# Editing a minibinder against an isochorismatase family protein

The target was an isochorismatase family protein from Eurotiomycetidae, possibly a single domain of it.

Target sequence: MPPAYKRLDADNCVFLFVDHQAGLIQLARDFEPHEFHTNVMGLSRVASYYKAPSVLTTSFETGPNGPIVKEIPDILPEAPVIRRRGQINAMDNEDFANAVRATGKKQVIIR

Starting binder sequence: DLFEELRFFRRKGARILLQFVFLDIDDDGNPVIIAVPIYRRRDPNDPDGEERLGAAKVFRYSDGEEEVFDIPPSEVGFDVNAIIALLENQ

In silico complex, binder last:
């Protein structure tokens, strides 16, 4: 039987950070905002440590969702930020999909 | 769901350090979500003891089904001990 888990390869991962916006985090009801920030910041630091490519994206940044939390681009200043309008699924945005494809990485880690 | 599993771990004395969530495709072309939380926990029978690194748990979600199993931290694919050192210096 093939294994249910394919081992992650740090040289073949891209890190995606989706819609980590101050307005959306305040509305999140699934866990404490403090713990959310700790986990997302942790993944940002891992991506930076391994020099893995990252792509950041936001939905309706100029509206009530607000801008991306500053700590992520502070840790990942070279990661592109894709500012979406109208696409709930980020992969339906062609600029975001193209940015992900341009990394050439086959394992996709999402937060 | 994944957030309910994380709350369950917290109630068992687990402190989540990091969580990898990644996407895969099964043999039928269906999306698969794989979550690997990295955590420390205290032995519930030794509440004064030190927190220990838990086994890396894998939560695999496919077609409305959940599989849960343990892997050694060395099988995650990242150097879990180096990551923990990185995070705990913050």
């Amino acid at each position: 039987m093939p294994p249910a888990y394919k081992r992650l390869d740090a040289d073949n991962c891209v890190f995606l950070f989706v819609d980590h916006q101050a307005g959306l985090i305040q509305l999140a009801r699934d866990f404490e905002p403090h713990e959310f920030h700790t986990n997302v910041m942790g993944l940002s630091r891992v991506a930076s440590y391994y020099k893995a490519p990252s792509v950041l994206t936001t939905s309706f940044e100029t509206g009530p969702n607000g801008p991306i939390v500053k700590e992520i681009p502070d840790i990942l200043p070279e990661a592109p930020v894709i500012r979406r309008r109208g696409q709930i699924n980020a992969m339906d945005n062609e600029d975001f999909a193209n940015a992900v494809r341009a990394t050439g990485k086959k394992q996709v880690i999402i937060r | 769901d994944l957030f309910e599993e994380l709350r369950f771990f917290r109630r068992k004395g687990a402190r989540i350090l990091l969580q990898f969530v990644f996407l895969d495709i099964d043999d039928d072309g269906n999306p698969v979500i794989i979550a690997v939380p990295i955590y420390r926990r205290r032995d519930p029978n030794d509440p004064d003891g030190e927190e220990r690194l838990g086994a890396a748990k894998v939560f695999r979600y496919s077609d409305g089904e959940e599989e849960v199993f343990d892997i050694p931290p060395s099988e995650v694919g990242f150097d879990v001990n180096a990551i923990i050192a990185l995070l705990e210096n913050q």

Nothing was tested at the bench: all structures and binding effects here are model predictions.

## Trial 1: p.Arg7Tyr + p.Ile34Phe + p.Ile83Trp

This variant ranked lower than the starting design, which remained the template. Binder Arg7 had hydrogen-bonded to the backbone of target Asp30, Ile34 had rested on target Tyr5, and helical Ile83 on target Val46 and Tyr50. The variant could not be placed reliably, so crowding by the new aromatic rings was only a possible cause.

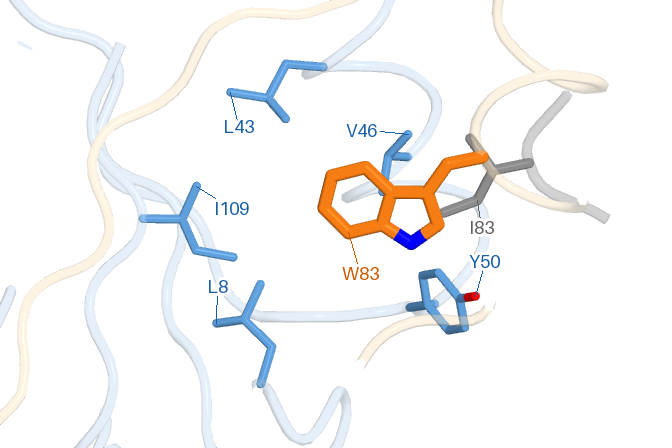
Binder p.Ile83Trp near target Leu43, Val46 and Tyr50, with the old side chain gray, the new one orange and target residues blue. In every panel, a dashed line is a polar contact in that particular model; the text goes by what most predictions agree on, which may be fewer bonds.

## Trial 2: p.Gln19Gly + p.Val21Ala + p.Arg52Glu

Predicted affinity fell sharply. In the binder's first strand, Val21 had shared a backbone hydrogen bond with target Ile110, while Gln19 had grazed target Asn39, Leu43 and Arg111. Binder Arg52 had lacked a consistent partner. Glycine and alanine favor strands less than the residues they replaced, which may explain why no dependable complex emerged.

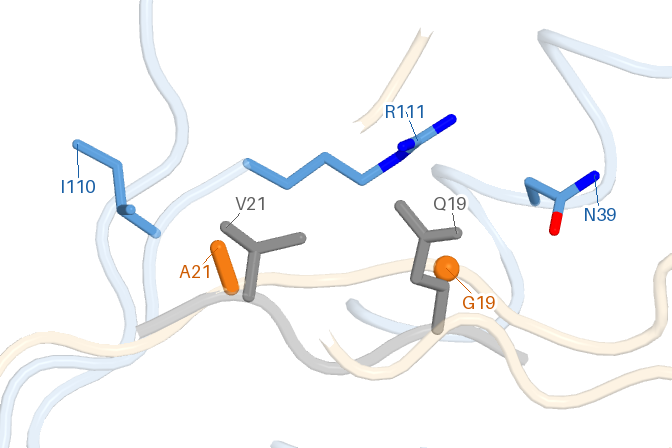
Binder p.Val21Ala + p.Gln19Gly with target Asn39, Ile110 and Arg111.

## Trial 3: p.Leu23Ala + p.Glu75Asp + p.Leu87Phe

The variant underperformed badly in silico. Binder Leu23 had paired with the backbone of target Val108 and leaned on Ile110, and Glu75 had brushed target Tyr5 and Arg7. Binder Leu87 had covered target Gly42, where a rigid ring might fit poorly. With the new placement uncertain, no single edit could be blamed.

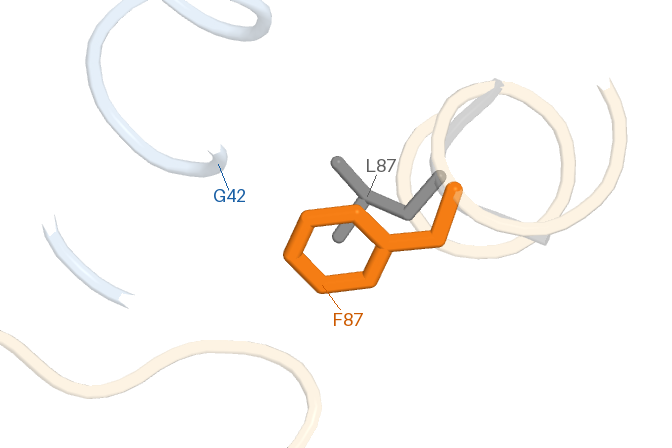
Binder p.Leu87Phe beside target Gly42.

## Trial 4: p.Phe78Val + p.Asp79Val

Predicted binding was weaker. Binder Phe78 had reached from a loop into a largely hydrophobic pocket formed by target Leu8, Ala10, Cys13, Phe15, Val46, Tyr50 and Ile109. Its neighbor Asp79 had hydrogen-bonded through its backbone to target Tyr50. Valine was probably too short to fill the pocket, although the model gave no trustworthy arrangement to confirm this.

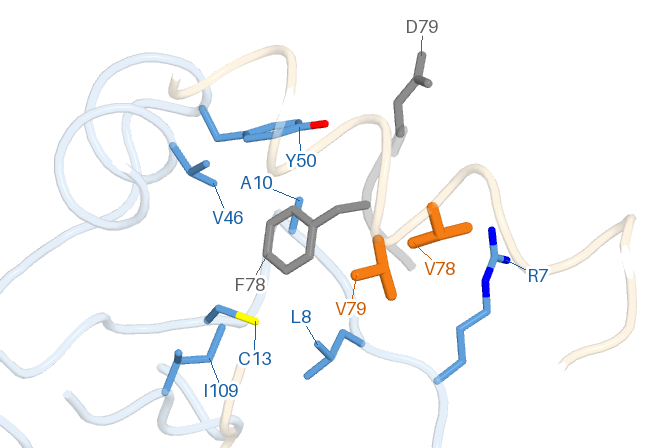
Binder p.Phe78Val + p.Asp79Val, laid onto the earlier pose, near target Leu8, Cys13 and Tyr50.

## Trial 5: p.Arg60Ile + p.Phe78Val

By the model, this pair was far less likely to bind. Binder Arg60, in the third strand, had only skimmed target Ala4, and the variant again lacked a reliable fit. The recurrence of Val78 pointed toward the lost ring, without isolating it.

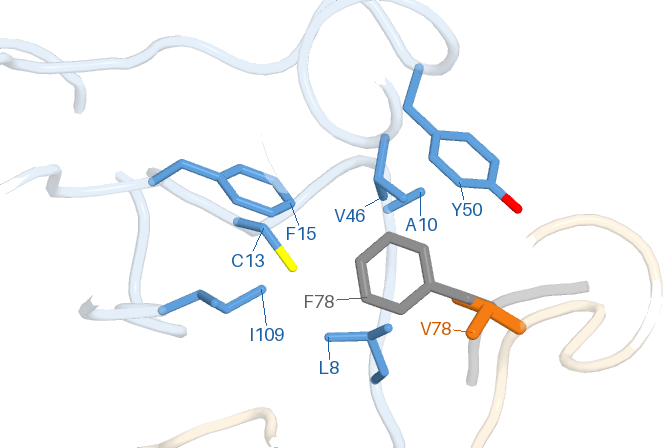
Binder p.Phe78Val among target Leu8, Phe15, Tyr50 and Ile109.

## Trial 6: p.Leu23Glu

Predicted affinity rose, and this variant became the template. Unlike Leu23, binder Glu23 kept no stable hold on target Val108, Ile110 or any other residue. Elsewhere, binder Phe20 gained packing on target Phe15, Phe59 on Pro3, and Ala82 on Tyr49, while binder Phe22, Val58 and Phe69 lost theirs on target Tyr5. The benefit may have come from this resettling, since glutamate's own contacts did not explain it.

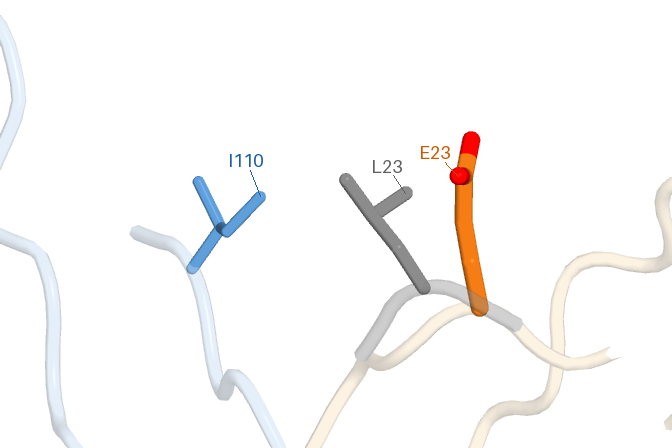
Binder p.Leu23Glu near target Ile110.

## Trial 7: p.Gln19Lys + p.Tyr61Phe + p.Ile83Gln

The design ranked far below the template. Binder Gln19 had lightly touched target Leu43 and Arg111, Tyr61 had grazed target Pro3, and Ile83 had packed against target Val46. Lysine might have repelled Arg111, and polar glutamine might have suited Val46 poorly, but the predicted complex was too uncertain to tell.

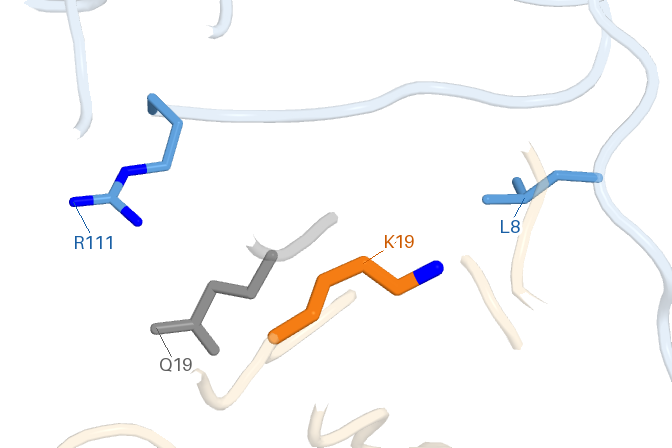
Binder p.Gln19Lys, laid onto the earlier pose, with target Leu8 and Arg111.

## Trial 8: p.Ala82Pro

Predicted binding was much weaker. Ala82, in the binder's second helix, had sat against target Tyr49, and its replacement left no credible binding arrangement. Proline restricts the backbone and lacks an amide hydrogen, so it may have distorted the helix.

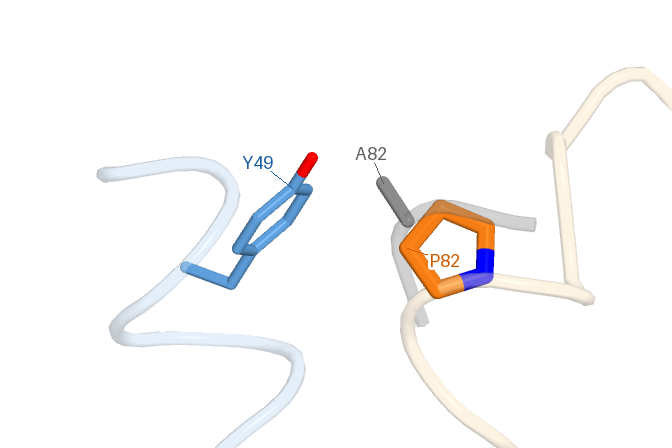
Binder p.Ala82Pro beside target Tyr49.

## Trial 9: p.Asp27Asn + p.Phe69His + p.Phe78Trp

These edits brought a steep fall in predicted affinity. Binder Asp27 had brushed target Ala4, Phe69 had covered target Pro2 and Pro3, and Phe78 had filled its pocket. Tryptophan may have been too large there, as valine seemed too small. The more polar His69 was another suspect, and the unresolved placement settled neither idea.

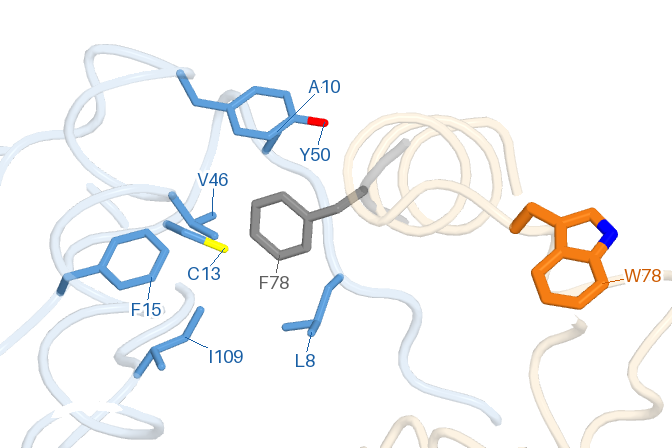
Binder p.Phe78Trp, laid onto the earlier pose, among target Leu8, Phe15 and Tyr50.

## Trial 10: p.Phe22Asp + p.Asp24Tyr + p.Val76Ile

In silico, the variant underperformed by a wide margin. Binder Phe22 had packed against target Leu8, while Asp24 had skimmed target Lys6, and Val76 target Arg7 and Leu8. The model could not position the variant securely. Putting a charge against hydrophobic Leu8 was a plausible cause.

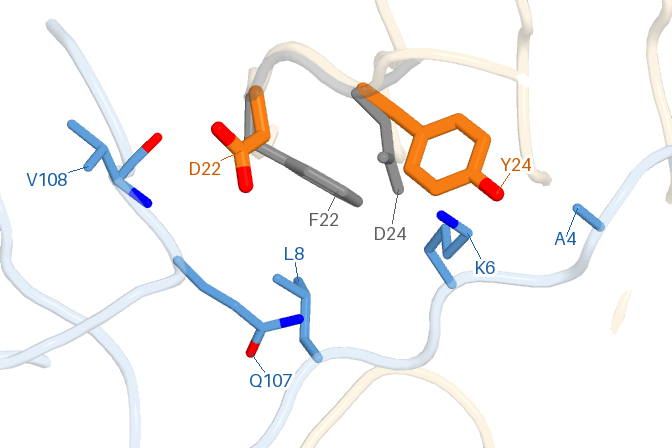
Binder p.Phe22Asp + p.Asp24Tyr, laid onto the earlier pose, near target Lys6, Leu8 and Val108.

## Trial 11: p.Asp24Asn + p.Lys57Leu + p.Phe59Tyr

Predicted binding was stronger, and all three edits entered the template. In the binder's third strand, Leu57 kept lysine's contact with target Tyr5 and added Pro2. Binder Tyr59 still covered target Pro2 and Pro3 but also hydrogen-bonded to the Pro3 backbone. Binder Asn24 grazed target Tyr5 as well as Lys6, and Glu75 gained packing on target Arg7. Nonpolar surface plus a hydroxyl plausibly suited this proline-rich stretch, though the credit could not be divided.

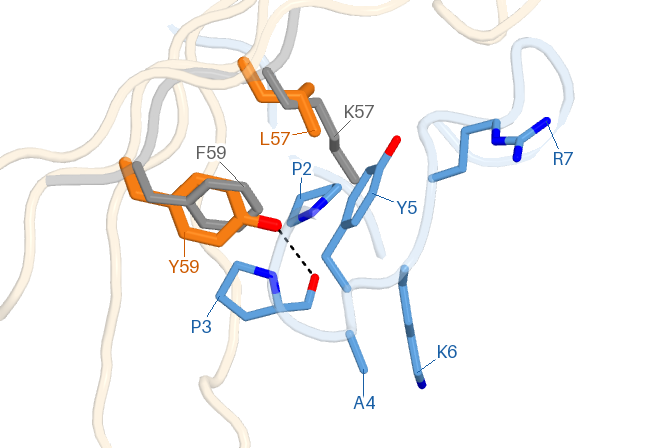
Binder p.Phe59Tyr + p.Lys57Leu against target Pro2, Pro3 and Tyr5.

## Trial 12: p.Lys12Arg + p.Glu50Pro

The ranking was essentially unchanged, so the template stayed. Neither binder position, 12 in the first helix or 50 in a loop, engaged the target consistently before or after. Binder Glu75 lost its packing on target Arg7 at no evident cost.

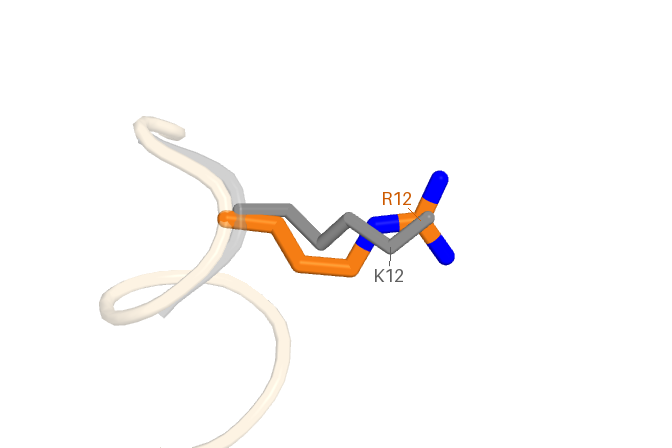
Binder p.Lys12Arg, with no target residue close enough to draw.

## Trial 13: p.Leu17Trp + p.Val36Ile + p.Asp79Met

The model judged this variant much less likely to bind. Binder Trp17 packed on target Phe31 and Asn39 and made a backbone hydrogen bond to Arg111, whereas leucine had just brushed Asn39. Binder Ile36 traded a light touch on target Leu8 for packing on Tyr5. Binder Met79 met target Leu8 and Ala10 but lost the backbone bond to Tyr50. These contacts belonged to a different pose, apparently a poorer fit overall.

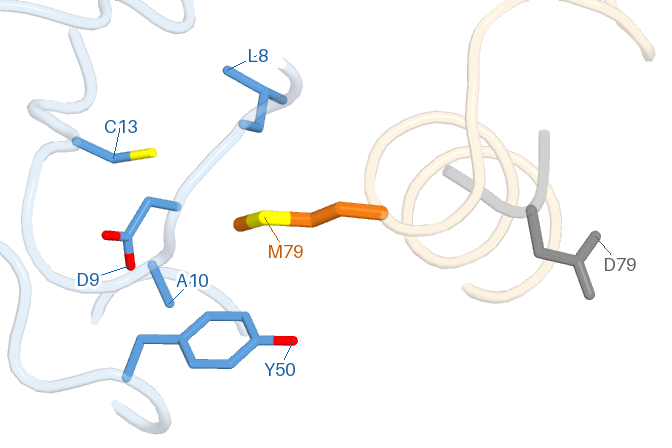
Binder p.Asp79Met near target Leu8, Ala10 and Tyr50, with the old binder laid onto the new pose.

## Trial 14: p.Arg7Phe + p.Ser74Thr + p.Leu87Ile

This combination outperformed the template in silico and replaced it. Binder position 7 still had no lasting contact, Thr74 newly grazed target Arg7, and Ile87 covered target Gly42 as leucine had. The pose shifted: binder Leu18 gained target Val46, and Phe22 and Val36 gained target Tyr5. Meanwhile binder Phe20 lost target Val46, Glu75 lost Arg7, and Phe78 lost Phe15. The improvement may have reflected this repacking more than any one side chain.

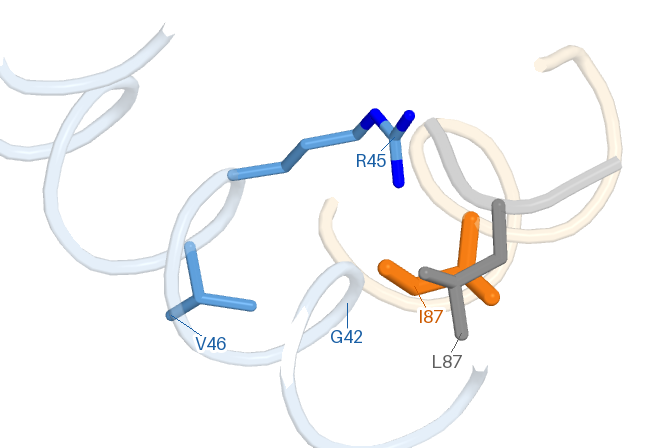
Binder p.Leu87Ile with target Gly42, Arg45 and Val46.

## Trial 15: p.Leu18Tyr + p.Ala82Val

Predicted affinity fell a long way. Binder Leu18 had lain across target Gly42, Leu43 and Val46, but tyrosine kept only Leu43 and added Asn39. Binder Val82 pressed more closely on target Tyr49. In the shifted pose, binder Phe22, Phe78 and Leu86 gained target Gln107, Phe15 and Val46, respectively. However, binder Phe78 lost its backbone bond to target Leu8, and Ile83 left Tyr50. The bulkier residues may have pushed the binder off its seat.

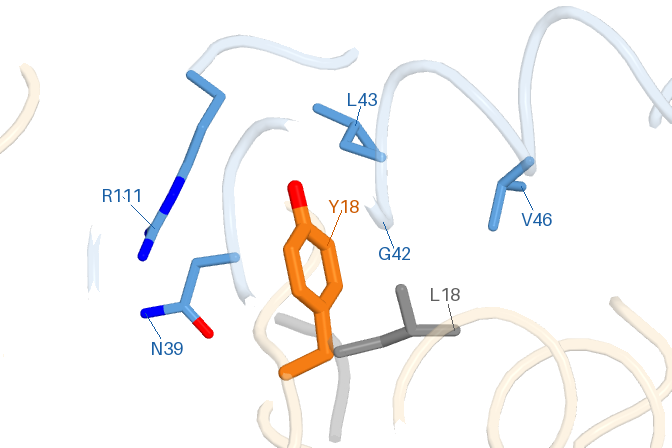
Binder p.Leu18Tyr among target Asn39, Gly42, Leu43 and Val46.

## Trial 16: p.Phe9Leu + p.Lys12Arg

The pair ranked higher and was carried forward. Both positions, in the binder's first helix, lacked persistent target contacts before and after, and binder Val36 lost its packing on target Tyr5. The contacts therefore did not explain the gain. The earlier neutral trial containing Arg12 hinted at Leu9, but that edit was never tried alone.

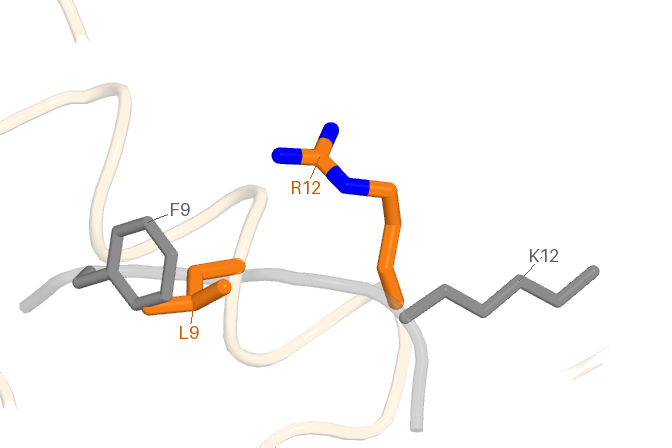
Binder p.Phe9Leu + p.Lys12Arg, with the old binder laid onto the new pose and no target residue close enough to draw.

## What the predictions favored

The best design came from trial 16 and ranked far above the start, with a confidently predicted interface. It carried p.Arg7Phe + p.Phe9Leu + p.Lys12Arg + p.Leu23Glu + p.Asp24Asn + p.Lys57Leu + p.Phe59Tyr + p.Ser74Thr + p.Leu87Ile.

Final binder sequence: DLFEELFFLRRRGARILLQFVFENIDDDGNPVIIAVPIYRRRDPNDPDGEERLGAALVYRYSDGEEEVFDIPPTEVGFDVNAIIALIENQ

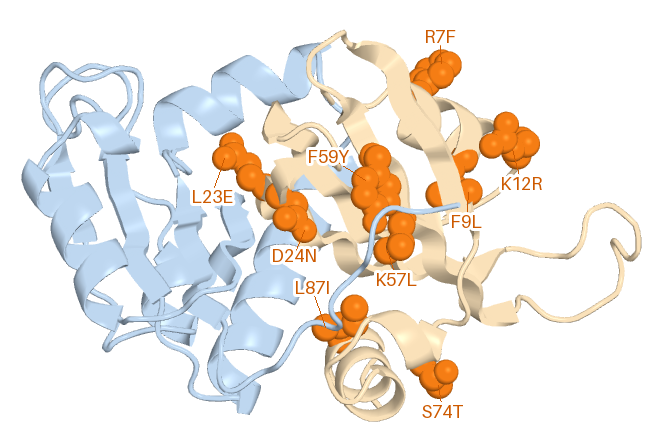
The final complex, with the target pale blue, the binder pale orange and side chains that differ from the start as orange spheres.

The predictions favored a binder strand hydrogen-bonded to target Asn39, Ile110 and Arg111, with Phe20 and Phe22 against target Leu8 and glutamate rather than leucine at 23. The binder's loop from 74 to 79 supplied further backbone bonds and set Phe78 among target Leu8, Ala10, Cys13 and Tyr50.

The target's helical face suited aliphatic side chains: binder Leu18 and Ile87 over Gly42, Ile83 on Val46 and Tyr50, and Leu86 on Arg45 and Tyr49. At the target's N-terminus, binder Leu57 met Tyr5, while aromatic Tyr59 and Phe69 met the prolines. Binder Arg10 added a salt bridge to target Glu35.

The clearest thing to avoid was proline at binder position 82. With less certainty, because these edits came in groups, the predictions also disfavored resizing Phe78, shrinking positions 19 and 21, placing a charge at 22, making 83 polar, and putting aromatic rings at 18, 83 or 87.